Student: Which surface does this antibody Fv cover on its target, an LSM domain protein from the Terrabacteria group?

Target: MKLWTYVDKNVRVILKNGKEFNGRVSGYDDEVANDNGEDCIYLDVGMELLYEFRESEIKSIEVLD

Starting Fv: VH: QVQLVQSGAEVKKPGASVKVSCKASGYTFTLHTINWVRQATGQGLEWMGWINPGNGKTGYAQKFQGRVTMTRNTSISTAYMELSSLRSEDTAVYYCARSVYTFGSGLREYWGQGTTVTVSS VL: QSVLTQPPSVSAAPGQKVTISCSGSSSNIGSNGVSWYQQLPGTAPKLLIYDNNKRKSGIPDRFSGSKSGTSATLGITGLQTGDEADYYCGTYEGPLSPYRVFGGGTKLTVL

Predicted complex (target, then binder):
């Protein structure tokens, strides 16, 4: 999954546990740049927080814009 | 490696203000929330508030509302916490922490070394 | 009073096992993952466990975590004198709230 291609896009992230989140992808980190050992994206879900989504948790990403 | 380096110890009189800095390295500064937590001698951890360095938005614990201001300078990857109207009970070690929030999961934090602020009359 | 409840102290001999409990509510531990921190004397808190049971890189497997309902537990086996520290649980309030909550801390003494 080419996670870096979603930066600055509005997306629907569907997790493997079935949960869905809509928001703008604010950033990307690869497994070397972070301490979780895998690629991840950060999503602004309309709250004041940025949430980390790890590649292993993601089922699919749908671009909305 | 994630690293947060805080400014040095401060001694202040009651009624003064203090501004503690927290310089980040080893990660993309704007992608992670910075939390500020303090600990008085022999006491537990007390959350003060957070800043989103990407957009500068903040949220403060009710106890500190009106006395605390959290800011950042993204060009030097540095967060700041300013506490005004200091009292003796504000004597504590002040920590910044880079917090990684995950939905429905835990929270990962990496802490600065702490800044001792002593408020004495 | 702290939002999360921990016993104020626990103790055991070297080589033994201890557990440290952390009790919260449905809006914090019940909704969010729990992290555990070790604070050695004179140092900043150090992350041990996140996401209830995941060890941070470099933390030995004698440290473990679990969560059941609104309670979490830190387990430490094979106690060493260097494990003598304060231990804190932490999480955040509500499903989308940035508000951090901590336990009051547990002093571990290794006799």
């Amino acid at each position: 999954m080419k996670l870096w291609t979603y930066v600055d896009k509005n997306v629907r992230v569907i997790l493997k546990n079935g949960k869905e989140f809509n928001g703008r992808v604010s950033g990307y980190d690869d497994e070397v740049a972070n301490d979780n050992g895998e690629d991840c994206i950060y999503l602004d879900v309309g709250m004041e927080l940025l949430y980390e989504f790890r590649e292993s948790e993601i089922k699919s990403i749908e671009v909305l814009d | 490696q994630v690293q947060l380096v805080q400014s040095g110890a401060e001694v202040k009189k009651p009624g003064a203000s203090v501004k503690v800095s927290c310089k980040a390295s080893g990660y993309t500064f704007t992608l992670h929330t910075i939390n500020w937590v303090r600990q008085a001698t022999g006491q537990g951890l007390e959350w003060m508030g957070w800043i989103n360095p990407g957009n500068g938005k903040t949220g403060y614990a009710q106890k500190f509302q009106g006395r605390v201001t959290m800011t950042r300078n993204t060009s030097i990857s540095t967060a700041y916490m300013e506490l005004s109207s200091l009292r003796s009970e504000d004597t504590a070690v002040y920590y910044c922490a880079r917090s990684v929030y995950t939905f429905g999961s835990g929270l990962r934090e990496y802490w600065g070394q702490g800044t001792t602020v002593t408020v004495s009359s | 009073q702290s939002v999360l409840t921990q016993p104020p102290s626990v103790s055991a001999a070297p080589g033994q096992k201890v557990t440290i409990s952390c009790s919260g509510s449905s809006s914090n531990i019940g909704s969010n993952g729990v992290s555990w921190y070790q604070q050695l004397p004179g140092t900043a808190p150090k992350l041990l466990i996140y996401d209830n049971n995941k060890r941070k890189s470099g933390i030995p497997d004698r440290f473990s975590g679990s969560k059941s309902g609104t309670s979490a537990t830190l387990g430490i086996t094979g106690l060493q004198t260097g494990d003598e520290a304060d231990y804190y649980c932490g999480t955040y309030e509500g499903p989308l709230s940035p508000y951090r909550v901590f336990g009051g801390g547990t002093k571990l003494t290794v006799l």

Tutor: It covers several strands bearing aromatic and aliphatic side chains, along with neighbouring acidic loops. All structures and outcomes here are computed predictions, untested by experiment. H: and L: mark the antibody's heavy and light chains, unprefixed residues belong to the target, and numbering is sequential along each chain. Each variant is compared with the template, the best design so far, which changes only when a variant improves on it.

Student: What does H:Y101L do?

Tutor: Predicted affinity is about the same. Like tyrosine, leucine at this CDR-H3 position rests against Leu49 and Tyr51 and makes a backbone-to-backbone hydrogen bond with Glu52. The ring seems dispensable for those contacts.

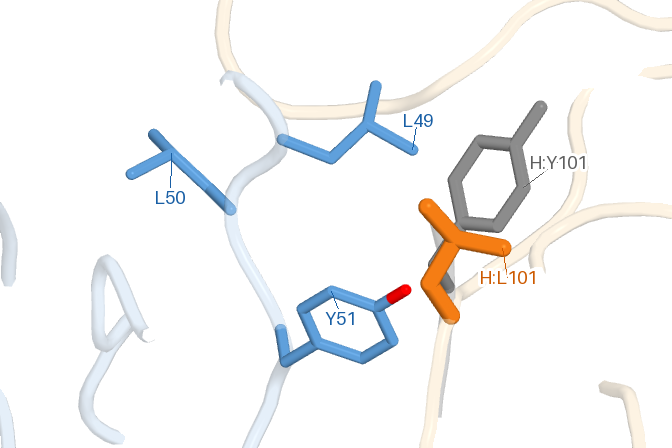
H:Y101L beside target Leu49, Leu50 and Tyr51, with the old side chain gray, the new one orange and target residues blue. In every panel, a dashed line is a polar contact in that particular model; a bond that most other predictions lack is treated as absent in the text.

Student: And L:P98Y?

Tutor: It is expected to hurt. The CDR-L3 proline lies against Leu49, while the tyrosine variant cannot be placed reliably. Proline's compact, rigid ring may suit this loop, but that is an inference.

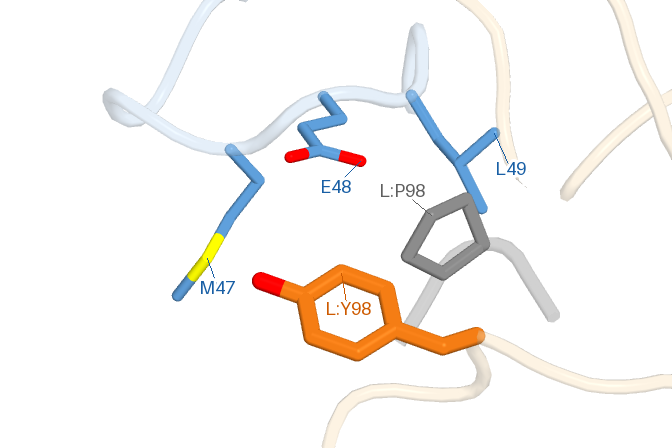
L:P98Y with target Met47, Glu48 and Leu49.

Student: What about H:H32Y, in CDR-H1?

Tutor: Predicted affinity is lower. Histidine sits against Tyr42, and with tyrosine there is no dependable binding arrangement to inspect. The larger ring may not fit.

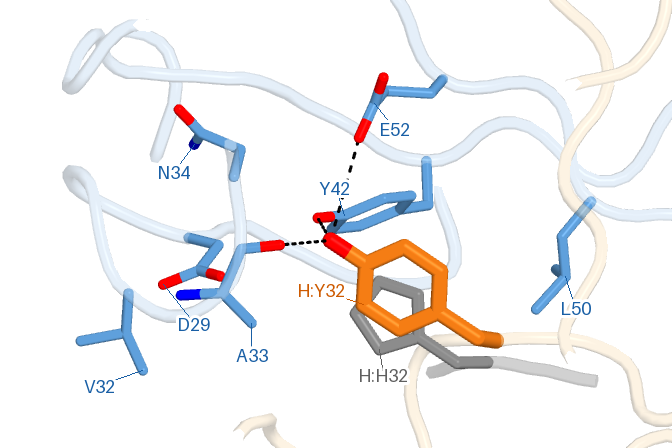
H:H32Y with target residues including Asp29, Tyr42 and Leu50.

Student: Next door, how does H:L31N fare?

Tutor: This substitution is expected to help, and it enters the template. Leucine lies against Gly27 and Tyr42. Asparagine keeps the Tyr42 contact and donates a hydrogen bond to Asp29, so an amide probably suits this acidic edge better than a hydrocarbon.

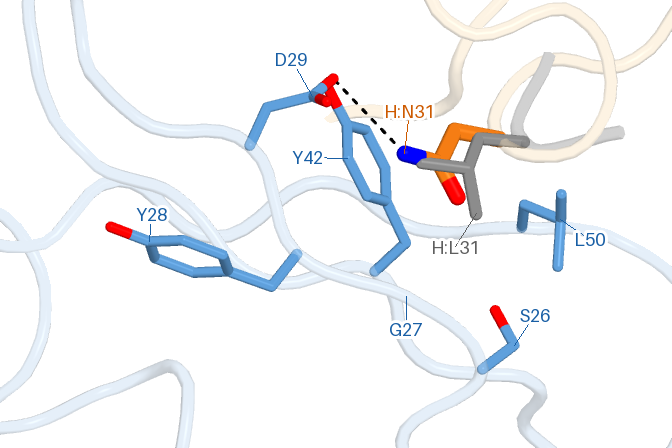
H:L31N near target Gly27, Asp29 and Tyr42.

Student: What comes of H:V100T + H:Y101F?

Tutor: Predicted affinity is higher, making this the template. Both CDR-H3 positions keep their contacts, threonine with Glu52 and phenylalanine with Leu49, Tyr51 and the Glu52 backbone. Elsewhere, H:Asn52 gains a hydrogen bond to Asp44, H:Val2 meets Asp35, and L:Pro98 meets Met47. The gain may reflect a small resettling of the interface, and neither substitution can be credited alone.

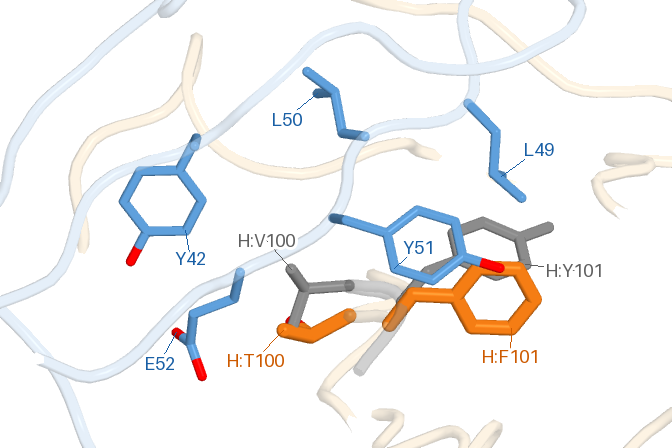
H:V100T + H:Y101F beside target Leu49, Tyr51 and Glu52.

Student: And H:T100K + H:F103Y?

Tutor: The pair is expected to hurt. Lysine adds salt bridges to Asp35 and Glu52, while tyrosine keeps the Phe21 contact, reaches Leu15 and Tyr51, and hydrogen-bonds to Lys19. However, H:Asn52 loses Asp44 and Leu50, and H:Val2 loses Asp35. Those distant losses may outweigh the attractive local gains.

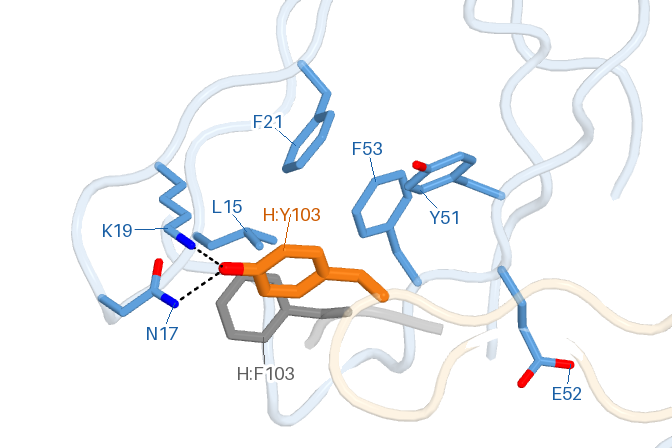
H:F103Y among target Leu15, Lys19, Phe21 and Tyr51.

Student: What happens with H:N52H + H:R98N?

Tutor: Predicted affinity is far lower. In CDR-H2, histidine still touches Leu50 but lacks asparagine's hydrogen bonds to Asp44 and the Glu48 backbone. In CDR-H3, replacing arginine removes a salt bridge to Asp35 and leaves no stable contact. Either loss could matter on so acidic a surface.

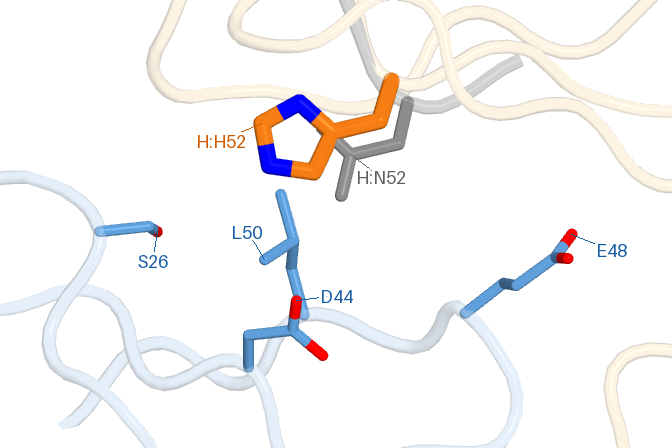
H:N52H with target Asp44, Glu48 and Leu50.

Student: How about H:T33N + H:F103D + L:L96F?

Tutor: Together they are expected to help, and all three join the template. H:Thr33 only grazes Leu50, whereas asparagine settles against it and hydrogen-bonds to the Glu48 backbone. H:Asp103 trades the Phe21 contact for one with Leu15, a hydrogen bond to Asn17 and a backbone hydrogen bond with Lys19, though it sits near the similarly charged Glu57. At L:96, contact shifts from Tyr51 to the hydrophobic Val45 and Leu49.

H:Phe101 also gains a backbone bond with Leu50, H:Asn52 lets go of Asp44 and Leu50 while gaining a bond to Glu48, and H:Thr102 leaves Glu52. Better hydrogen bonding may explain the gain, but the contributions cannot be separated.

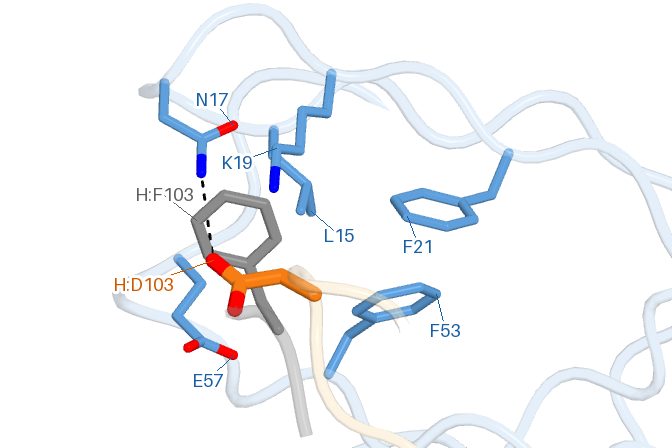
H:F103D among target Leu15, Asn17, Lys19, Phe21 and Glu57.

Student: What does H:K57R + H:R108E give?

Tutor: Lower predicted affinity. Arginine at H:57 preserves lysine's salt bridge with Glu48, though not its close packing. Glutamate at H:108 gives up the bridges to Asp35 and Glu52. That reversal is the likelier cause, since it puts an acid where the target offers acids.

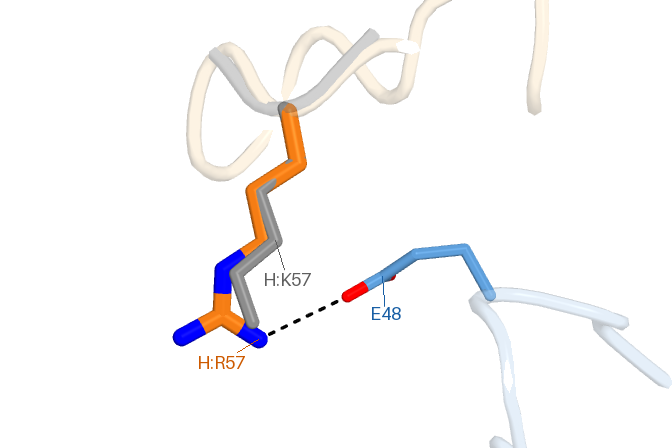
H:K57R beside target Glu48.

Student: And H:S105G?

Tutor: No real change is expected, so the template keeps serine. Either residue only brushes Tyr51 from CDR-H3. H:Arg108 gains a hydrogen bond to Asn36, while L:Phe96 loses Val45.

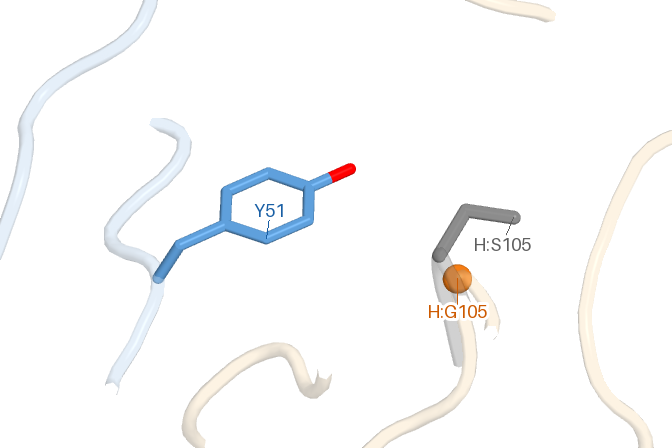
H:S105G near target Tyr51.

Student: Does H:D103E make a difference?

Tutor: Predicted affinity stays about level, and aspartate remains. Glutamate keeps the hydrogen bonds with Asn17 and Lys19 and adds a salt bridge to Lys19, but loses Leu15 and is still near Glu57. The effects may cancel.

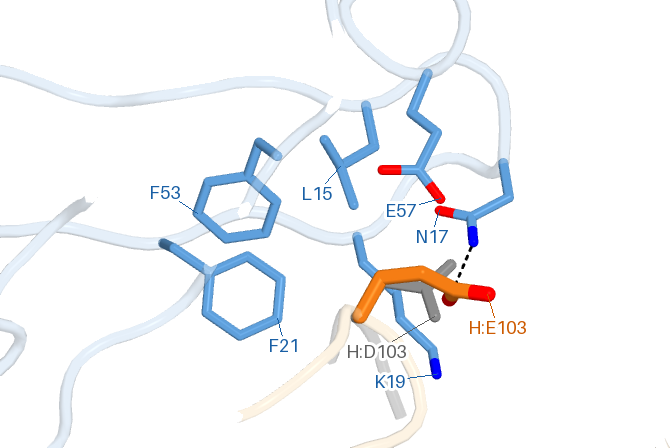
H:D103E with target Leu15, Asn17, Lys19 and Glu57.

Student: What about H:H32M + H:N33R + H:R98D?

Tutor: That is expected to hurt badly. Arginine retains asparagine's contacts and adds a salt bridge to Glu48, but methionine loses histidine's hydrogen bond and packing with Tyr42. Aspartate at H:98 cannot pair with Asp35, and H:Arg108 loses its bridge to that residue too. Releasing Tyr42 and Asp35 probably costs more than the new bridge returns.

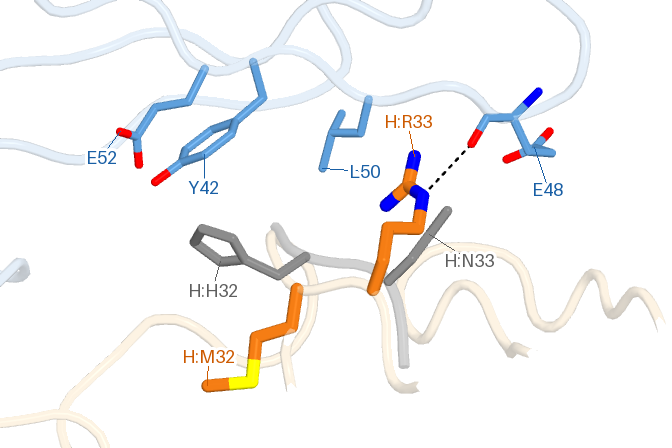
H:H32M + H:N33R near target Tyr42, Glu48 and Leu50.

Student: And H:F101W + H:R108N?

Tutor: Affinity is predicted to be lower. Tryptophan keeps the backbone bonds and its contacts with Leu49 and Tyr51, but no longer nestles against Leu50. Asparagine, short and neutral, hardly reaches Asp35 and Glu52. The missing salt bridges are a plausible cause, though the larger ring may contribute.

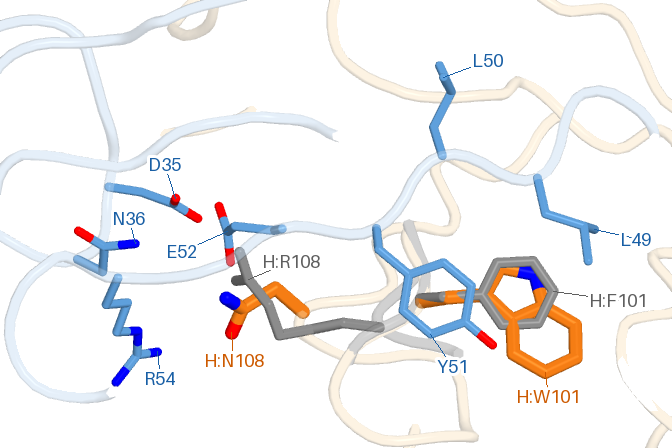
H:F101W + H:R108N with target Asp35, Leu49, Leu50, Tyr51 and Glu52.

Student: How does H:G104A + L:S97Y turn out?

Tutor: It is expected to hurt. Both positions are peripheral: the faint contact at H:104 moves from Lys19 to Asn17, and L:97 skims Leu49 either way. H:Asp103 exchanges its backbone bond with Lys19 for a salt bridge, and L:Phe96 loses Val45. These contacts do not clearly explain the drop.

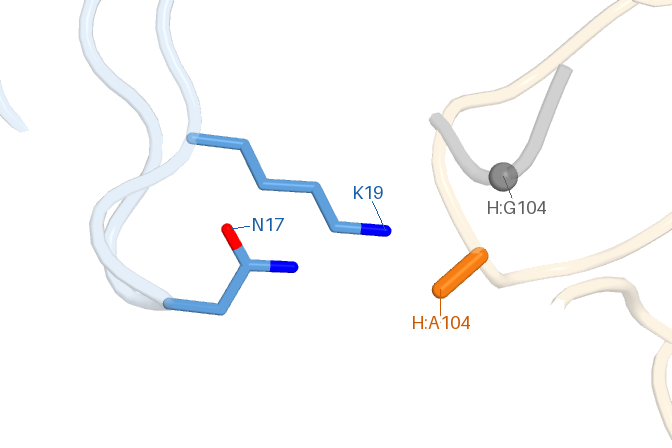
H:G104A beside target Asn17 and Lys19.

Student: What follows from H:N31L + H:F101R?

Tutor: Predicted affinity is lower. Leucine touches Gly27, Asp29 and Tyr42 but forfeits asparagine's hydrogen bonds to Asp29 and the Tyr28 backbone, consistent with the earlier preference for asparagine. Arginine keeps the backbone pairing at H:101 but loses packing with Leu50, so both may contribute.

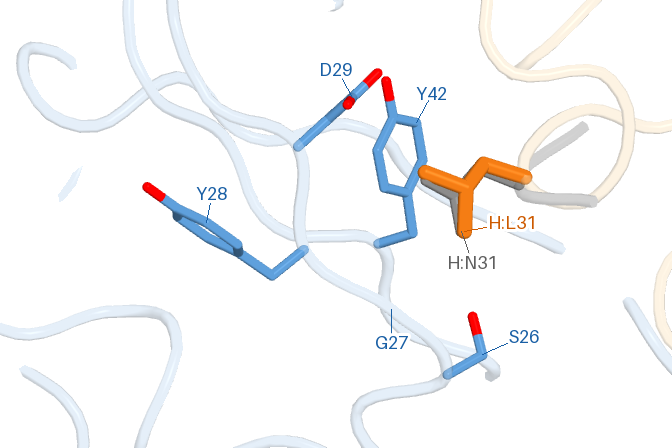
H:N31L near target Gly27, Tyr28, Asp29 and Tyr42.

Student: And H:T102L?

Tutor: This one is expected to hurt. The CDR-H3 threonine scarcely meets Tyr51, while leucine leans on Glu52. No lost contact explains the result, though a greasy side chain might hinder that carboxylate's access to water.

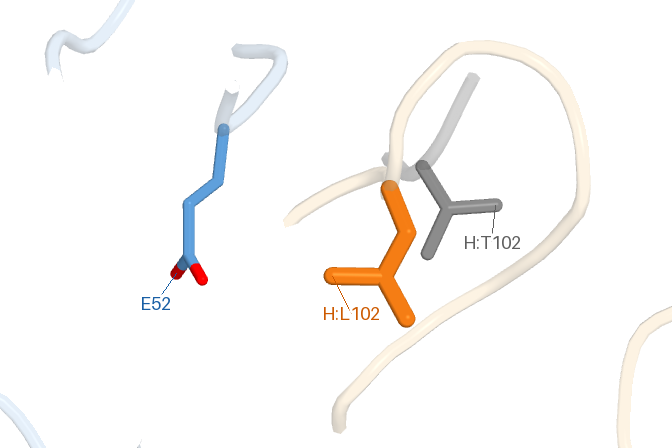
H:T102L beside target Glu52.

Student: What about H:H32D + H:F101W + H:R108V?

Tutor: Predicted affinity is much lower. The variant has no trustworthy placement, so its contacts are unknown. It replaces the histidine that holds Tyr42, enlarges the ring beside Leu50, and removes the arginine bridging Asp35 and Glu52. A more negative binder also seems poorly matched to this surface.

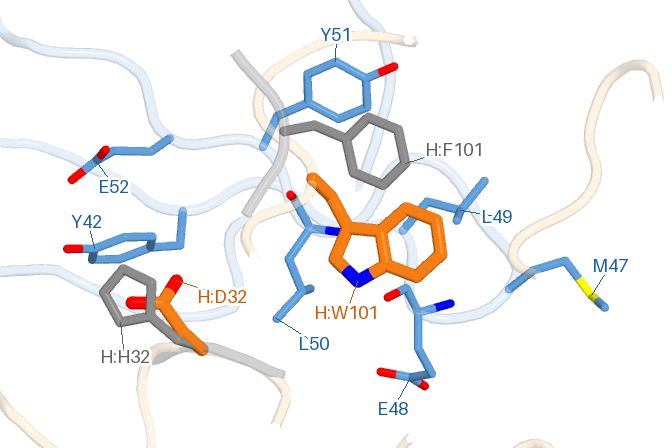
H:H32D + H:F101W laid onto the template's pose, with target Tyr42, Leu49, Leu50, Tyr51 and Glu52.

Student: And H:R98N + L:F96L?

Tutor: The combination is expected to hurt. Asparagine loses the Asp35 salt bridge, and H:Val2 parts from Asp35 too. Leucine keeps Leu49 but misses Val45. Since the Val45 contact also disappears in variants with unchanged predicted affinity, losing arginine is the likelier cause.

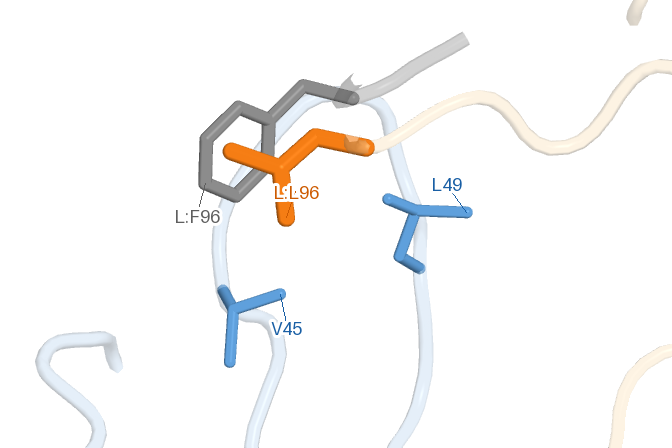
L:F96L with target Val45 and Leu49.

Student: Which design is best overall?

Tutor: The template carrying H:L31N + H:T33N + H:V100T + H:Y101F + H:F103D + L:L96F. Its predicted affinity is far higher than the starting design's, with moderate confidence in the modelled interface.

Final Fv: VH: QVQLVQSGAEVKKPGASVKVSCKASGYTFTNHNINWVRQATGQGLEWMGWINPGNGKTGYAQKFQGRVTMTRNTSISTAYMELSSLRSEDTAVYYCARSTFTDGSGLREYWGQGTTVTVSS VL: QSVLTQPPSVSAAPGQKVTISCSGSSSNIGSNGVSWYQQLPGTAPKLLIYDNNKRKSGIPDRFSGSKSGTSATLGITGLQTGDEADYYCGTYEGPFSPYRVFGGGTKLTVL

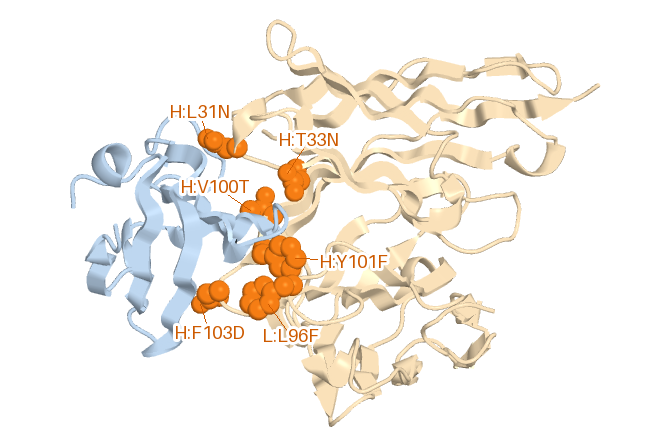
The whole final complex, with the target pale blue, the binder pale orange and side chains that differ from the start as orange spheres.

Student: So what does this target want from a binder?

Tutor: The predictions favor a CDR-H3 backbone paired with the target strand at Leu50 and Glu52, with a hydrophobic side chain such as H:Phe101 over Leu49 and Tyr51. L:Phe96 and L:Pro98 cover the adjoining nonpolar patch. Around this centre they favor hydrogen-bonding residues: H:Asn31 for Asp29, H:His32 for Tyr42, H:Asn33 and H:Asn52 for Glu48, and aspartate or glutamate at H:103 for Asn17 and Lys19. Positive charges meet the acids, with H:Arg98 at Asp35, H:Arg108 at Asp35 and Glu52, and H:Lys57 at Glu48.

They argue against removing either arginine, although that evidence comes only from combined substitutions, and against tyrosine at H:32 or L:98 and leucine at H:102. An extra salt bridge is not expected to help when it comes at the expense of the existing polar network.